Target, an SCP2 sterol-binding domain-containing protein from an Actinomycetota bacterium: MPRFLSPQWIEEASAAAATSPELAEASAGVHLVVQQVVTGGPDADVRYVVSFSDGQARLRAGEAADADVTFTTDWESAVAVATGTASAQDAFTSGRLRVRGDVTALLRHARALDGLHAVFAGLRERTTY

Starting binder, a 76-residue minibinder: MESLAAAFARRFFKGDFRGILLFVRLLLEQAVEGNDEAMEDARAMIRDFWDELSEEQQEELMRVFEPKYEEYLRRQ

Predicted complex (target, then binder):
């Protein structure tokens, strides 16, 4: 089982996102590039990009110069949200999930982000945290 | 008739005032940098939640909003 946020995990998450009919529906008409930054793990910080293009969602490792929105969170909070032991709302209100960029785009496309969260939930049984 | 911004806030924050306040602050920061849609969203959230807030919460929200709105108008 791949480790959370490893290169292999990101590839598997991208395949799961690409084949989720629920996410395809939630992301219809969405054009959004989200930069994710996860800090404080045992290794280097992890950076990955989630791209939505009209019903197609993909993940890749690295950075996007054209990111619309950047989420930055620490490792423990990223694991807690991914495993469902804490909410993204709690991480945001405690300052451990930070948001920068075009926040109004985030409002318009909240359903796509919910759909992505559901894909991550579906990967829990196949993930080493 | 509830705005998109208020509907998002209800679903995401579930009435938690702290989350609503922080999100309004984020919108206002975007607004003063030139994003007029962010100002409209901030104002819509304040309007749509107003009657649900205590007087103390209303005062706290206005202490955040008013200086940012004044700054926004100066940059117009």

The site combines helical stretches of the target with a short strand and loop. Target Phe92, Val103 and Leu107 offer a hydrophobic surface, bordered by polar Gln89 and Thr93, the backbone of Gly101, and charged Arg108 and Asp114. The binder meets it with Phe8, Arg11, Phe12 and Phe13 from helix 1, Leu22, Phe23, Leu26, Leu27 and Gln30 from helix 2, and Glu37 and Asp41 from helix 3.

All structures and shifts in binding described here are computed predictions, not laboratory measurements. Each design makes one or more changes to the incumbent, the best binder so far, and is judged against it.

The first design makes Phe49→Leu in helix 3, and predicted binding is improved. Neither side chain keeps up any contact with the target, so the interface does not explain the gain. A smaller hydrophobic residue may let the binder's own helices settle differently. Leu49 is carried forward.

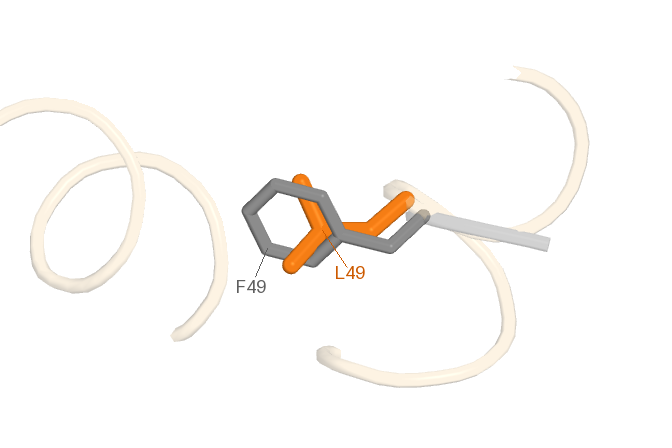
Phe49→Leu, with the old side chain in gray and the new in orange; target residues, blue in the close-ups, are too distant to appear here. The close-ups each come from a single predicted structure, whose polar contacts are dashed; the text counts only contacts that most of the models share.

Phe8→His + Phe23→Pro + Glu37→Val alters three helices at once, and predicted binding is greatly reduced. In the incumbent, the two rings cover target Phe92, Val103, Leu107 and Ala110 between them, while binder Glu37 pairs with target Arg108. The variant cannot be placed reliably. Lost hydrophobic surface, a lost charge and a proline in a helix could each contribute.

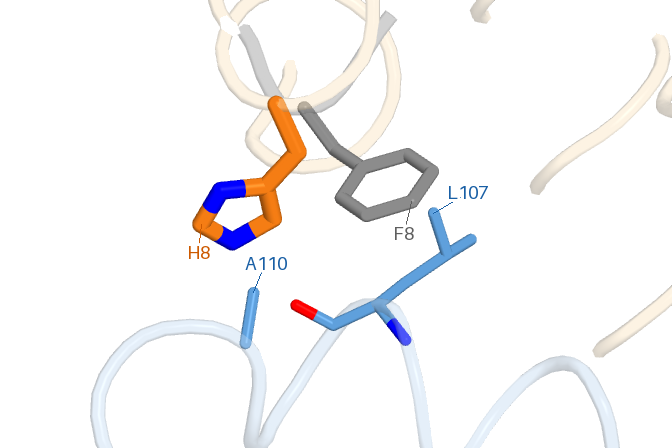
Phe8→His beside target Leu107 and Ala110, with the variant laid onto the incumbent's pose.

With Arg11→Phe in helix 1, predicted binding is sharply reduced. The arginine forms a salt bridge with target Asp114, which an uncharged ring cannot do, and the variant has no dependable docked position. This edge of the site appears to suit a complementary charge better than added hydrophobic bulk.

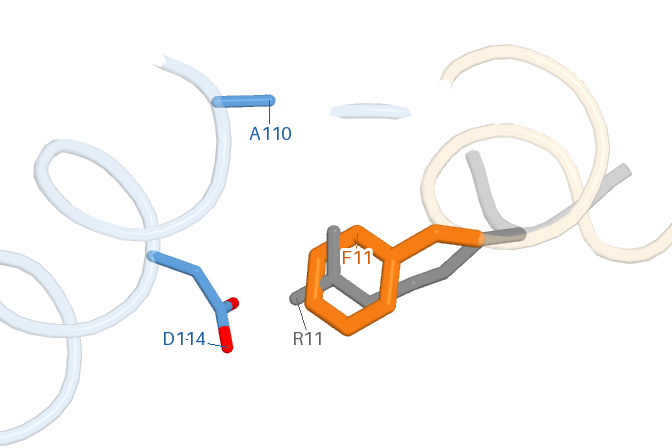
Arg11→Phe with target Ala110 and Asp114.

Gln30→Asn in helix 2 improves predicted binding. Both amides hydrogen-bond to the backbone of target Gly101 and Val103 and rest against Val103, so no new partner accounts for the gain. Asparagine is one methylene shorter, and it may make the same bonds with a closer fit or less flexibility to give up. This design becomes the incumbent.

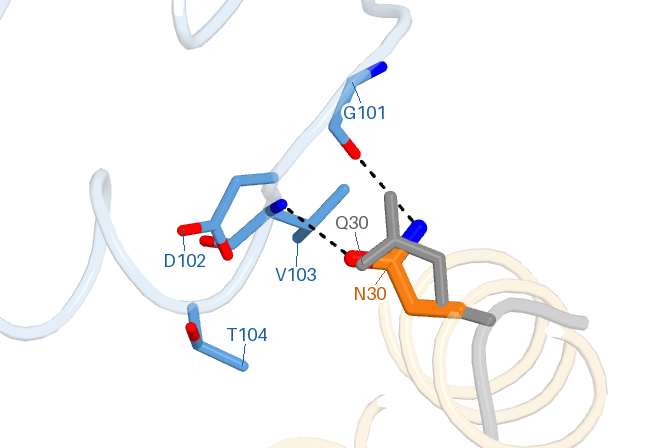
Gln30→Asn next to target Gly101, Asp102, Val103 and Thr104.

Arg18→Lys, early in helix 2, leaves predicted binding essentially unchanged. Lysine lies against target Thr93 just as arginine does. Both are long and positively charged, and nothing here seems to call for arginine's guanidinium group in particular. The incumbent stays.

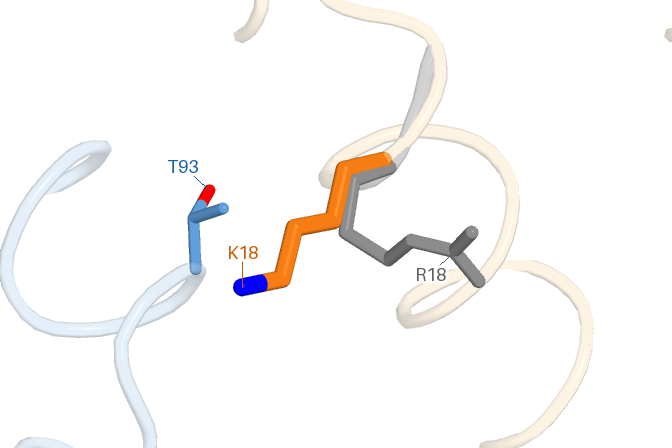
Arg18→Lys beside target Thr93.

For Phe13→Trp + Lys14→Glu + Asn30→Tyr, predicted binding is heavily reduced. Beforehand, binder Phe13 sits against target Phe92, the binder's loop residue Lys14 grazes target Gln89, and binder Asn30 bonds to the target backbone. Afterwards, no trustworthy arrangement emerges. Two larger side chains and a charge reversal arrive together, so this design cannot separate their effects.

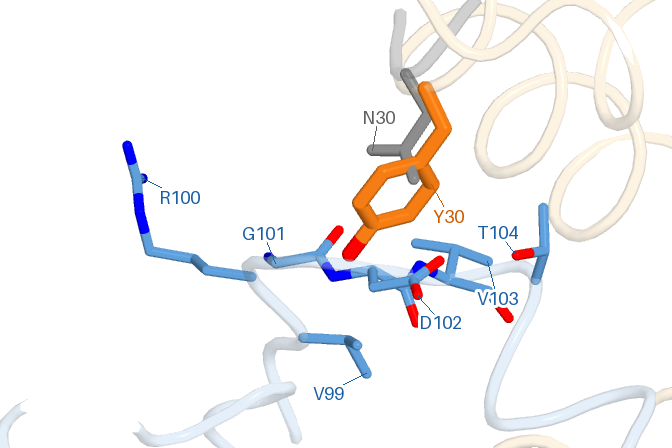
Asn30→Tyr, overlaid on the incumbent's pose, along target Val99 through Thr104.

Next comes Phe12→Asn + Gly19→Leu + Ala38→Ser, which greatly reduces predicted binding. Binder Phe12 had covered target Ala88 and Gln89, while Gly19 just reached target Phe92 and Thr93, and Ala38 brushed target Thr104. The new placement is too uncertain to read. Leucine might crowd the space that glycine leaves on helix 2, but that change is not tested alone.

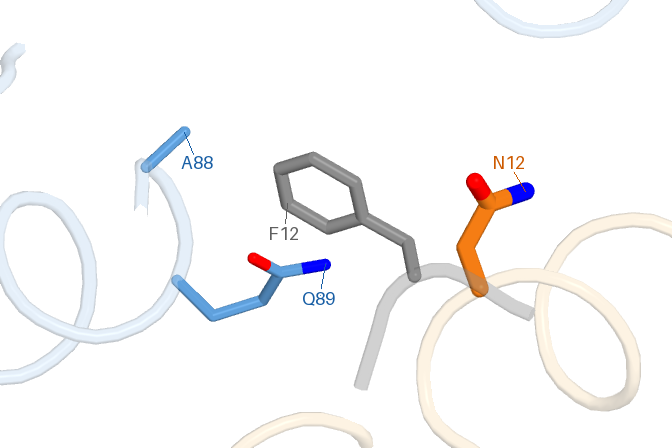
Phe12→Asn with target Ala88 and Gln89.

On its own, Phe13→Trp in helix 1 strongly reduces predicted binding. Tryptophan keeps the contact with target Phe92 and adds one with Gln89, but neighbouring binder Phe12 loses its hold on target Ala88. The larger ring may push this end of the helix out of place, and touching an extra residue evidently does not compensate. This change could be enough to explain the earlier loss with Glu14 and Tyr30, whose own effects remain unknown.

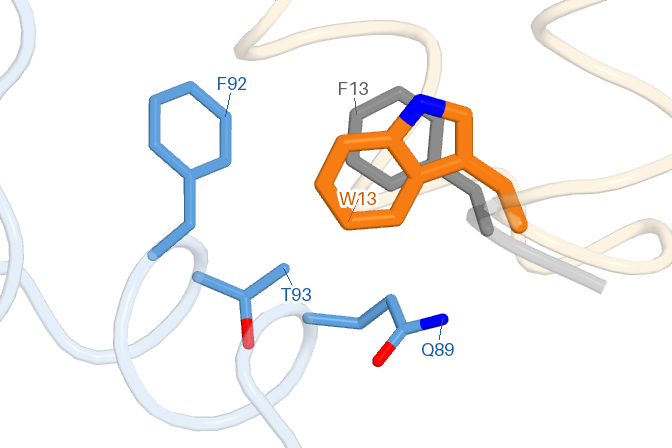
Phe13→Trp among target Gln89, Phe92 and Thr93.

After Ser54→Thr, in a binder loop, predicted binding is about the same. Neither residue has a lasting contact with the target, and an extra methyl group on a small polar side chain plausibly matters little there. Ser54 is retained.

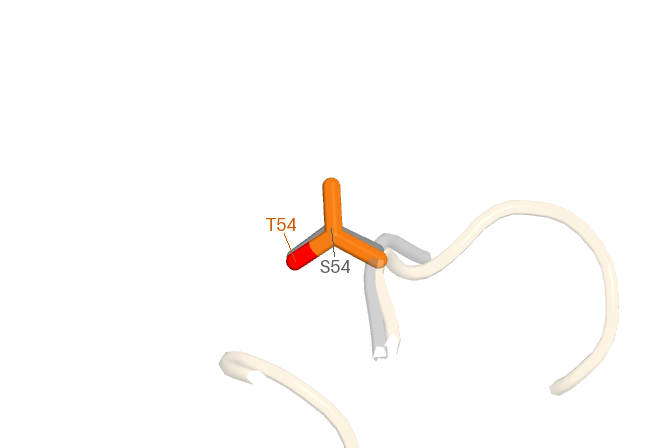
Ser54→Thr, with no target residue near enough to be drawn.

Phe8→Met in helix 1 brings a large reduction in predicted binding. The ring lies firmly against target Leu107 and Ala110, whereas methionine only skims them. A new backbone hydrogen bond between binder Phe13 and target Gln89 does not make up the difference. Hydrophobicity alone seems insufficient here, perhaps because a thin, flexible chain cannot replace a broad, rigid face.

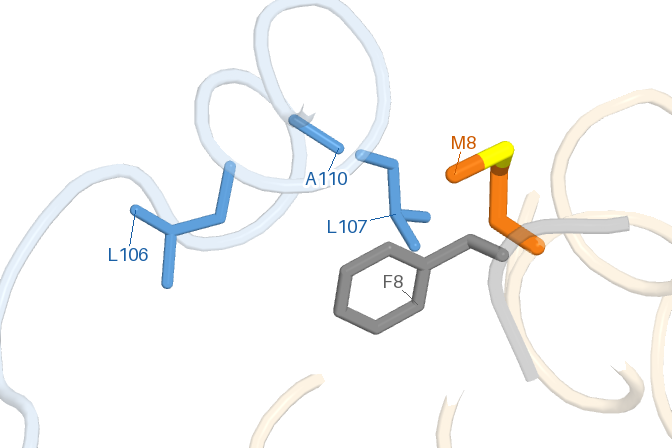
Phe8→Met facing target Leu106, Leu107 and Ala110.

One helical turn along, Phe12→Thr leaves predicted binding roughly unchanged. Threonine still rests on target Gln89, but gives up the contact with Ala88 and the backbone hydrogen bond to Gln89. Those interactions look dispensable, which also suggests that losing Ala88 is not the whole explanation for the Phe13→Trp result. The incumbent keeps Phe12.

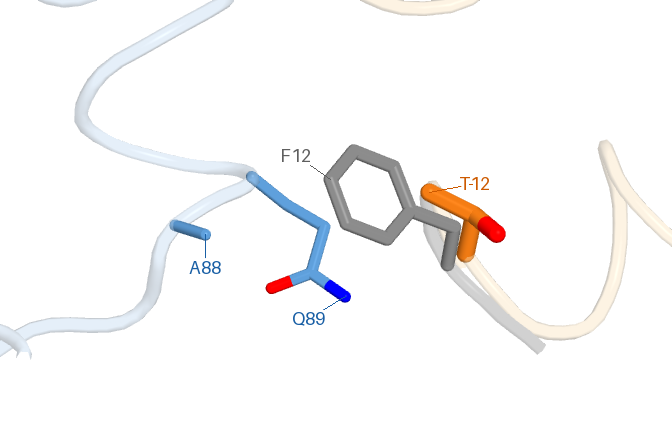
Phe12→Thr next to target Ala88 and Gln89.

The design with Arg18→His shows no appreciable change in predicted binding and is not adopted. Histidine keeps arginine's contact with target Thr93, although it is shorter and mostly neutral. Neither length nor positive charge seems essential at this point on helix 2.

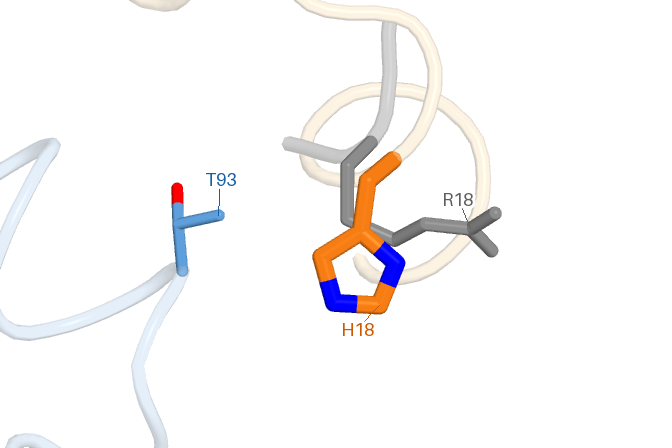
Arg18→His with target Thr93.

Phe23→Tyr adds a hydroxyl in the middle of helix 2, and predicted binding is effectively unchanged. The ring stays on target Phe92 and Val103, trades Leu107 for Leu106, and gains a hydrogen bond to the Val103 backbone. Elsewhere, binder Phe8 picks up target Leu106 and binder Leu27 picks up target Thr104, while binder Phe12, Leu26 and Glu37 lose target Ala88, Val99 and Thr104, respectively. The gains and losses may simply cancel, and Phe23 remains.

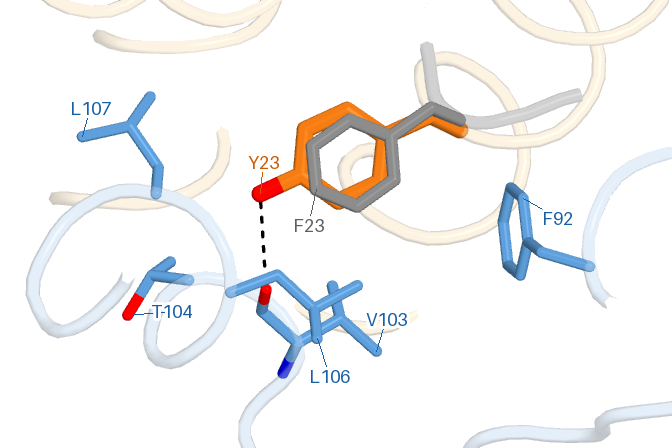
Phe23→Tyr amid target Phe92, Val103, Thr104, Leu106 and Leu107.

With Phe12→Gln, predicted binding again holds about level. Glutamine lies against target Gln89 and hydrogen-bonds to it, without the ring's contact to Ala88, and binder Phe8 gains target Leu106. Together with threonine, this suggests that position 12 accepts polar side chains, as befits its polar partner. The incumbent stands.

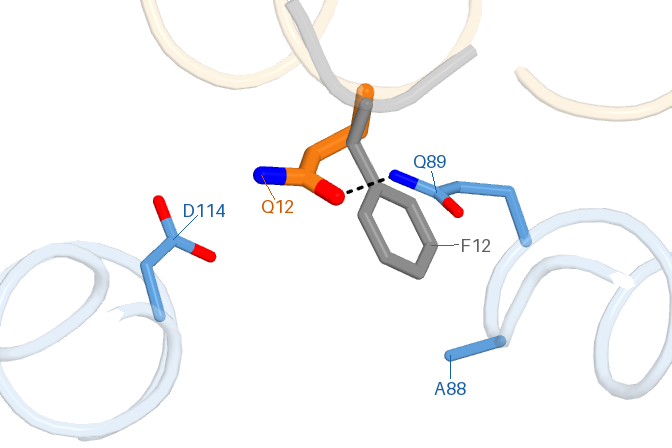
Phe12→Gln near target Ala88, Gln89 and Asp114.

Combining Leu4→Val + Arg11→Met + Leu27→Val reduces predicted binding severely. The binder shifts on the target: position 4 moves from target Leu107 to Leu97, position 11 exchanges its salt bridge with target Asp114 for contact with Gln89, and position 27 now scarcely reaches target Val103. Binder Asn30 and Asn35 lose hydrogen bonds to target Val103 and Asp102, and binder Asp41 leaves target Leu107. The missing charge echoes Arg11→Phe, but the two valines, shorter than leucine and less suited to helices, may share the responsibility.

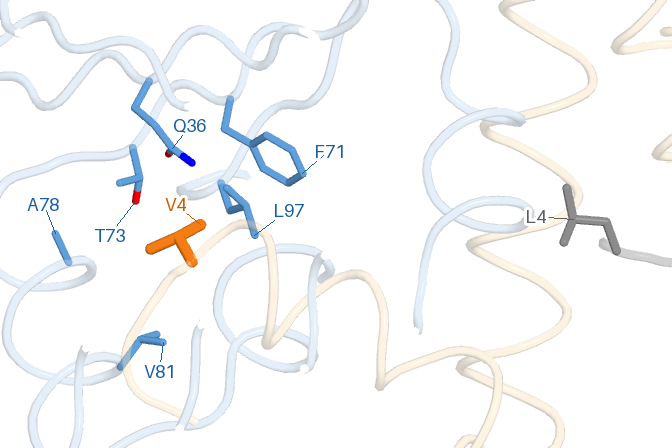
Leu4→Val, with the old binder laid onto the new pose, among target residues including Phe71, Val81 and Leu97.

Ala5→Arg + Phe12→Ser + Leu27→Phe leaves predicted binding much reduced. In the incumbent, Ala5 lightly touches target Leu107, Phe12 covers target Ala88 and Gln89, and Leu27 meets target Val103. The variant's position cannot be established. Since position 12 tolerates other polar residues, crowding from the arginine or the new ring is a reasonable suspicion, though neither is isolated.

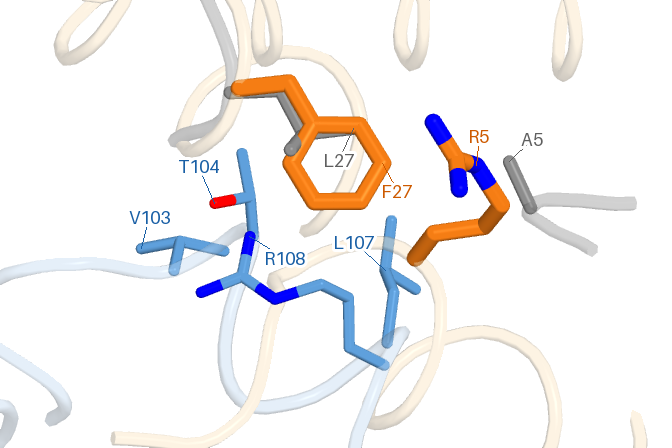
Leu27→Phe and Ala5→Arg, superimposed on the incumbent's pose, with target Val103, Thr104, Leu107 and Arg108.

Under Phe8→Tyr, predicted binding is practically unchanged. Tyrosine covers target Leu107 and Ala110 as phenylalanine does. Set beside the methionine result, this supports the idea that the patch favors a broad aromatic ring, with or without a hydroxyl. Phe8 is kept.

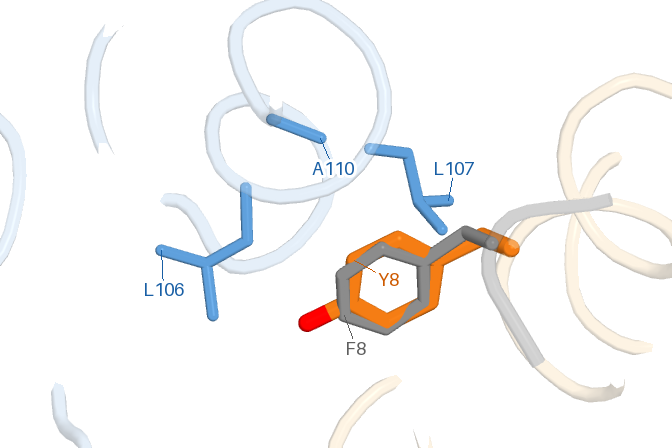
Phe8→Tyr against target Leu106, Leu107 and Ala110.

Arg18→Lys + Leu22→Ala + Asp41→Glu spans helices 2 and 3, and predicted binding is improved. Lys18 now only brushes target Thr93, and Ala22 keeps target Phe92 while letting go of Thr93. Glu41 lightly touches target Thr104 and Leu107, where aspartate had pressed against Leu107. Binder Asn35 gains a hydrogen bond to target Thr104, and binder Leu27 parts from target Val103.

Lysine made little difference alone, which points to the other changes or to the combination. A smaller residue at 22 may let helix 2 seat more comfortably, while glutamate suits a helix better than aspartate and may hold its charge away from the target's leucine. These remain inferences, and all three changes are carried forward.

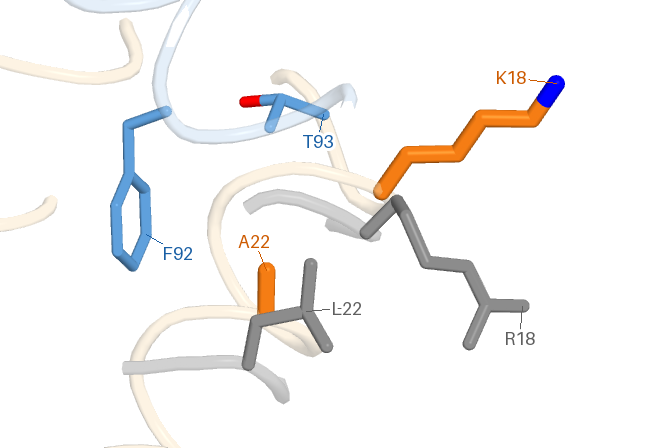
Leu22→Ala and Arg18→Lys beside target Phe92 and Thr93.

That design is the best overall. It carries Arg18→Lys + Leu22→Ala + Gln30→Asn + Asp41→Glu + Phe49→Leu, its interface is modelled with confidence, and its predicted binding is greatly improved over the start.

Final binder: MESLAAAFARRFFKGDFKGILAFVRLLLENAVEGNDEAMEEARAMIRDLWDELSEEQQEELMRVFEPKYEEYLRRQ

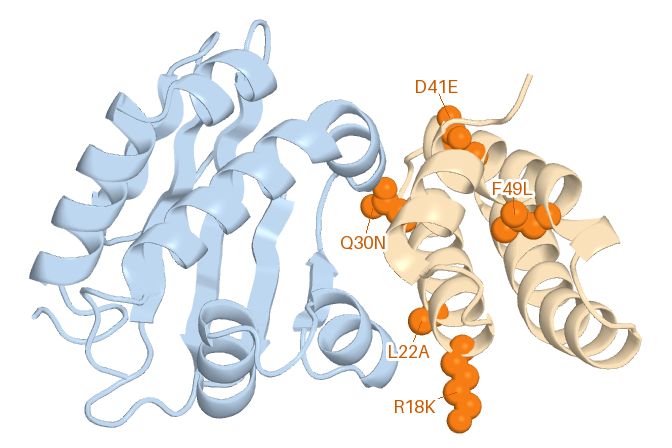
The final complex, with the target in pale blue, the binder in pale orange and the side chains that differ from the start as orange spheres.

For this target, the predictions favor a hydrophobic centre built from aromatic rings of suitable size. Binder position 8 does well with phenylalanine or tyrosine against target Leu107 and Ala110, and position 13 with phenylalanine against target Phe92. Position 23 takes either ring over target Phe92 and Val103. Binder Leu4, Ala22 and Leu26 complete this surface in the final model.

Around the centre, they favor well-matched polar groups. Asparagine is preferred to glutamine at binder position 30, facing the backbone of target Gly101 and Val103. Binder Asn35 bonds to target Asp102 and Thr104, and binder Glu37 pairs with target Arg108, though neither is tested alone. Binder Arg11 is worth keeping, since both designs that replace it fare much worse, even though its salt bridge is not among the final contacts. Positions 12 and 18 are more permissive, and leucine at 49 helps without steadily touching the target.

The clearest things to avoid, for predicted binding, are methionine at binder position 8, phenylalanine at 11 and tryptophan at 13. Proline at 23 and bulkier residues at 5, 19, 27 or 30 also deserve caution, although they appear only alongside other changes.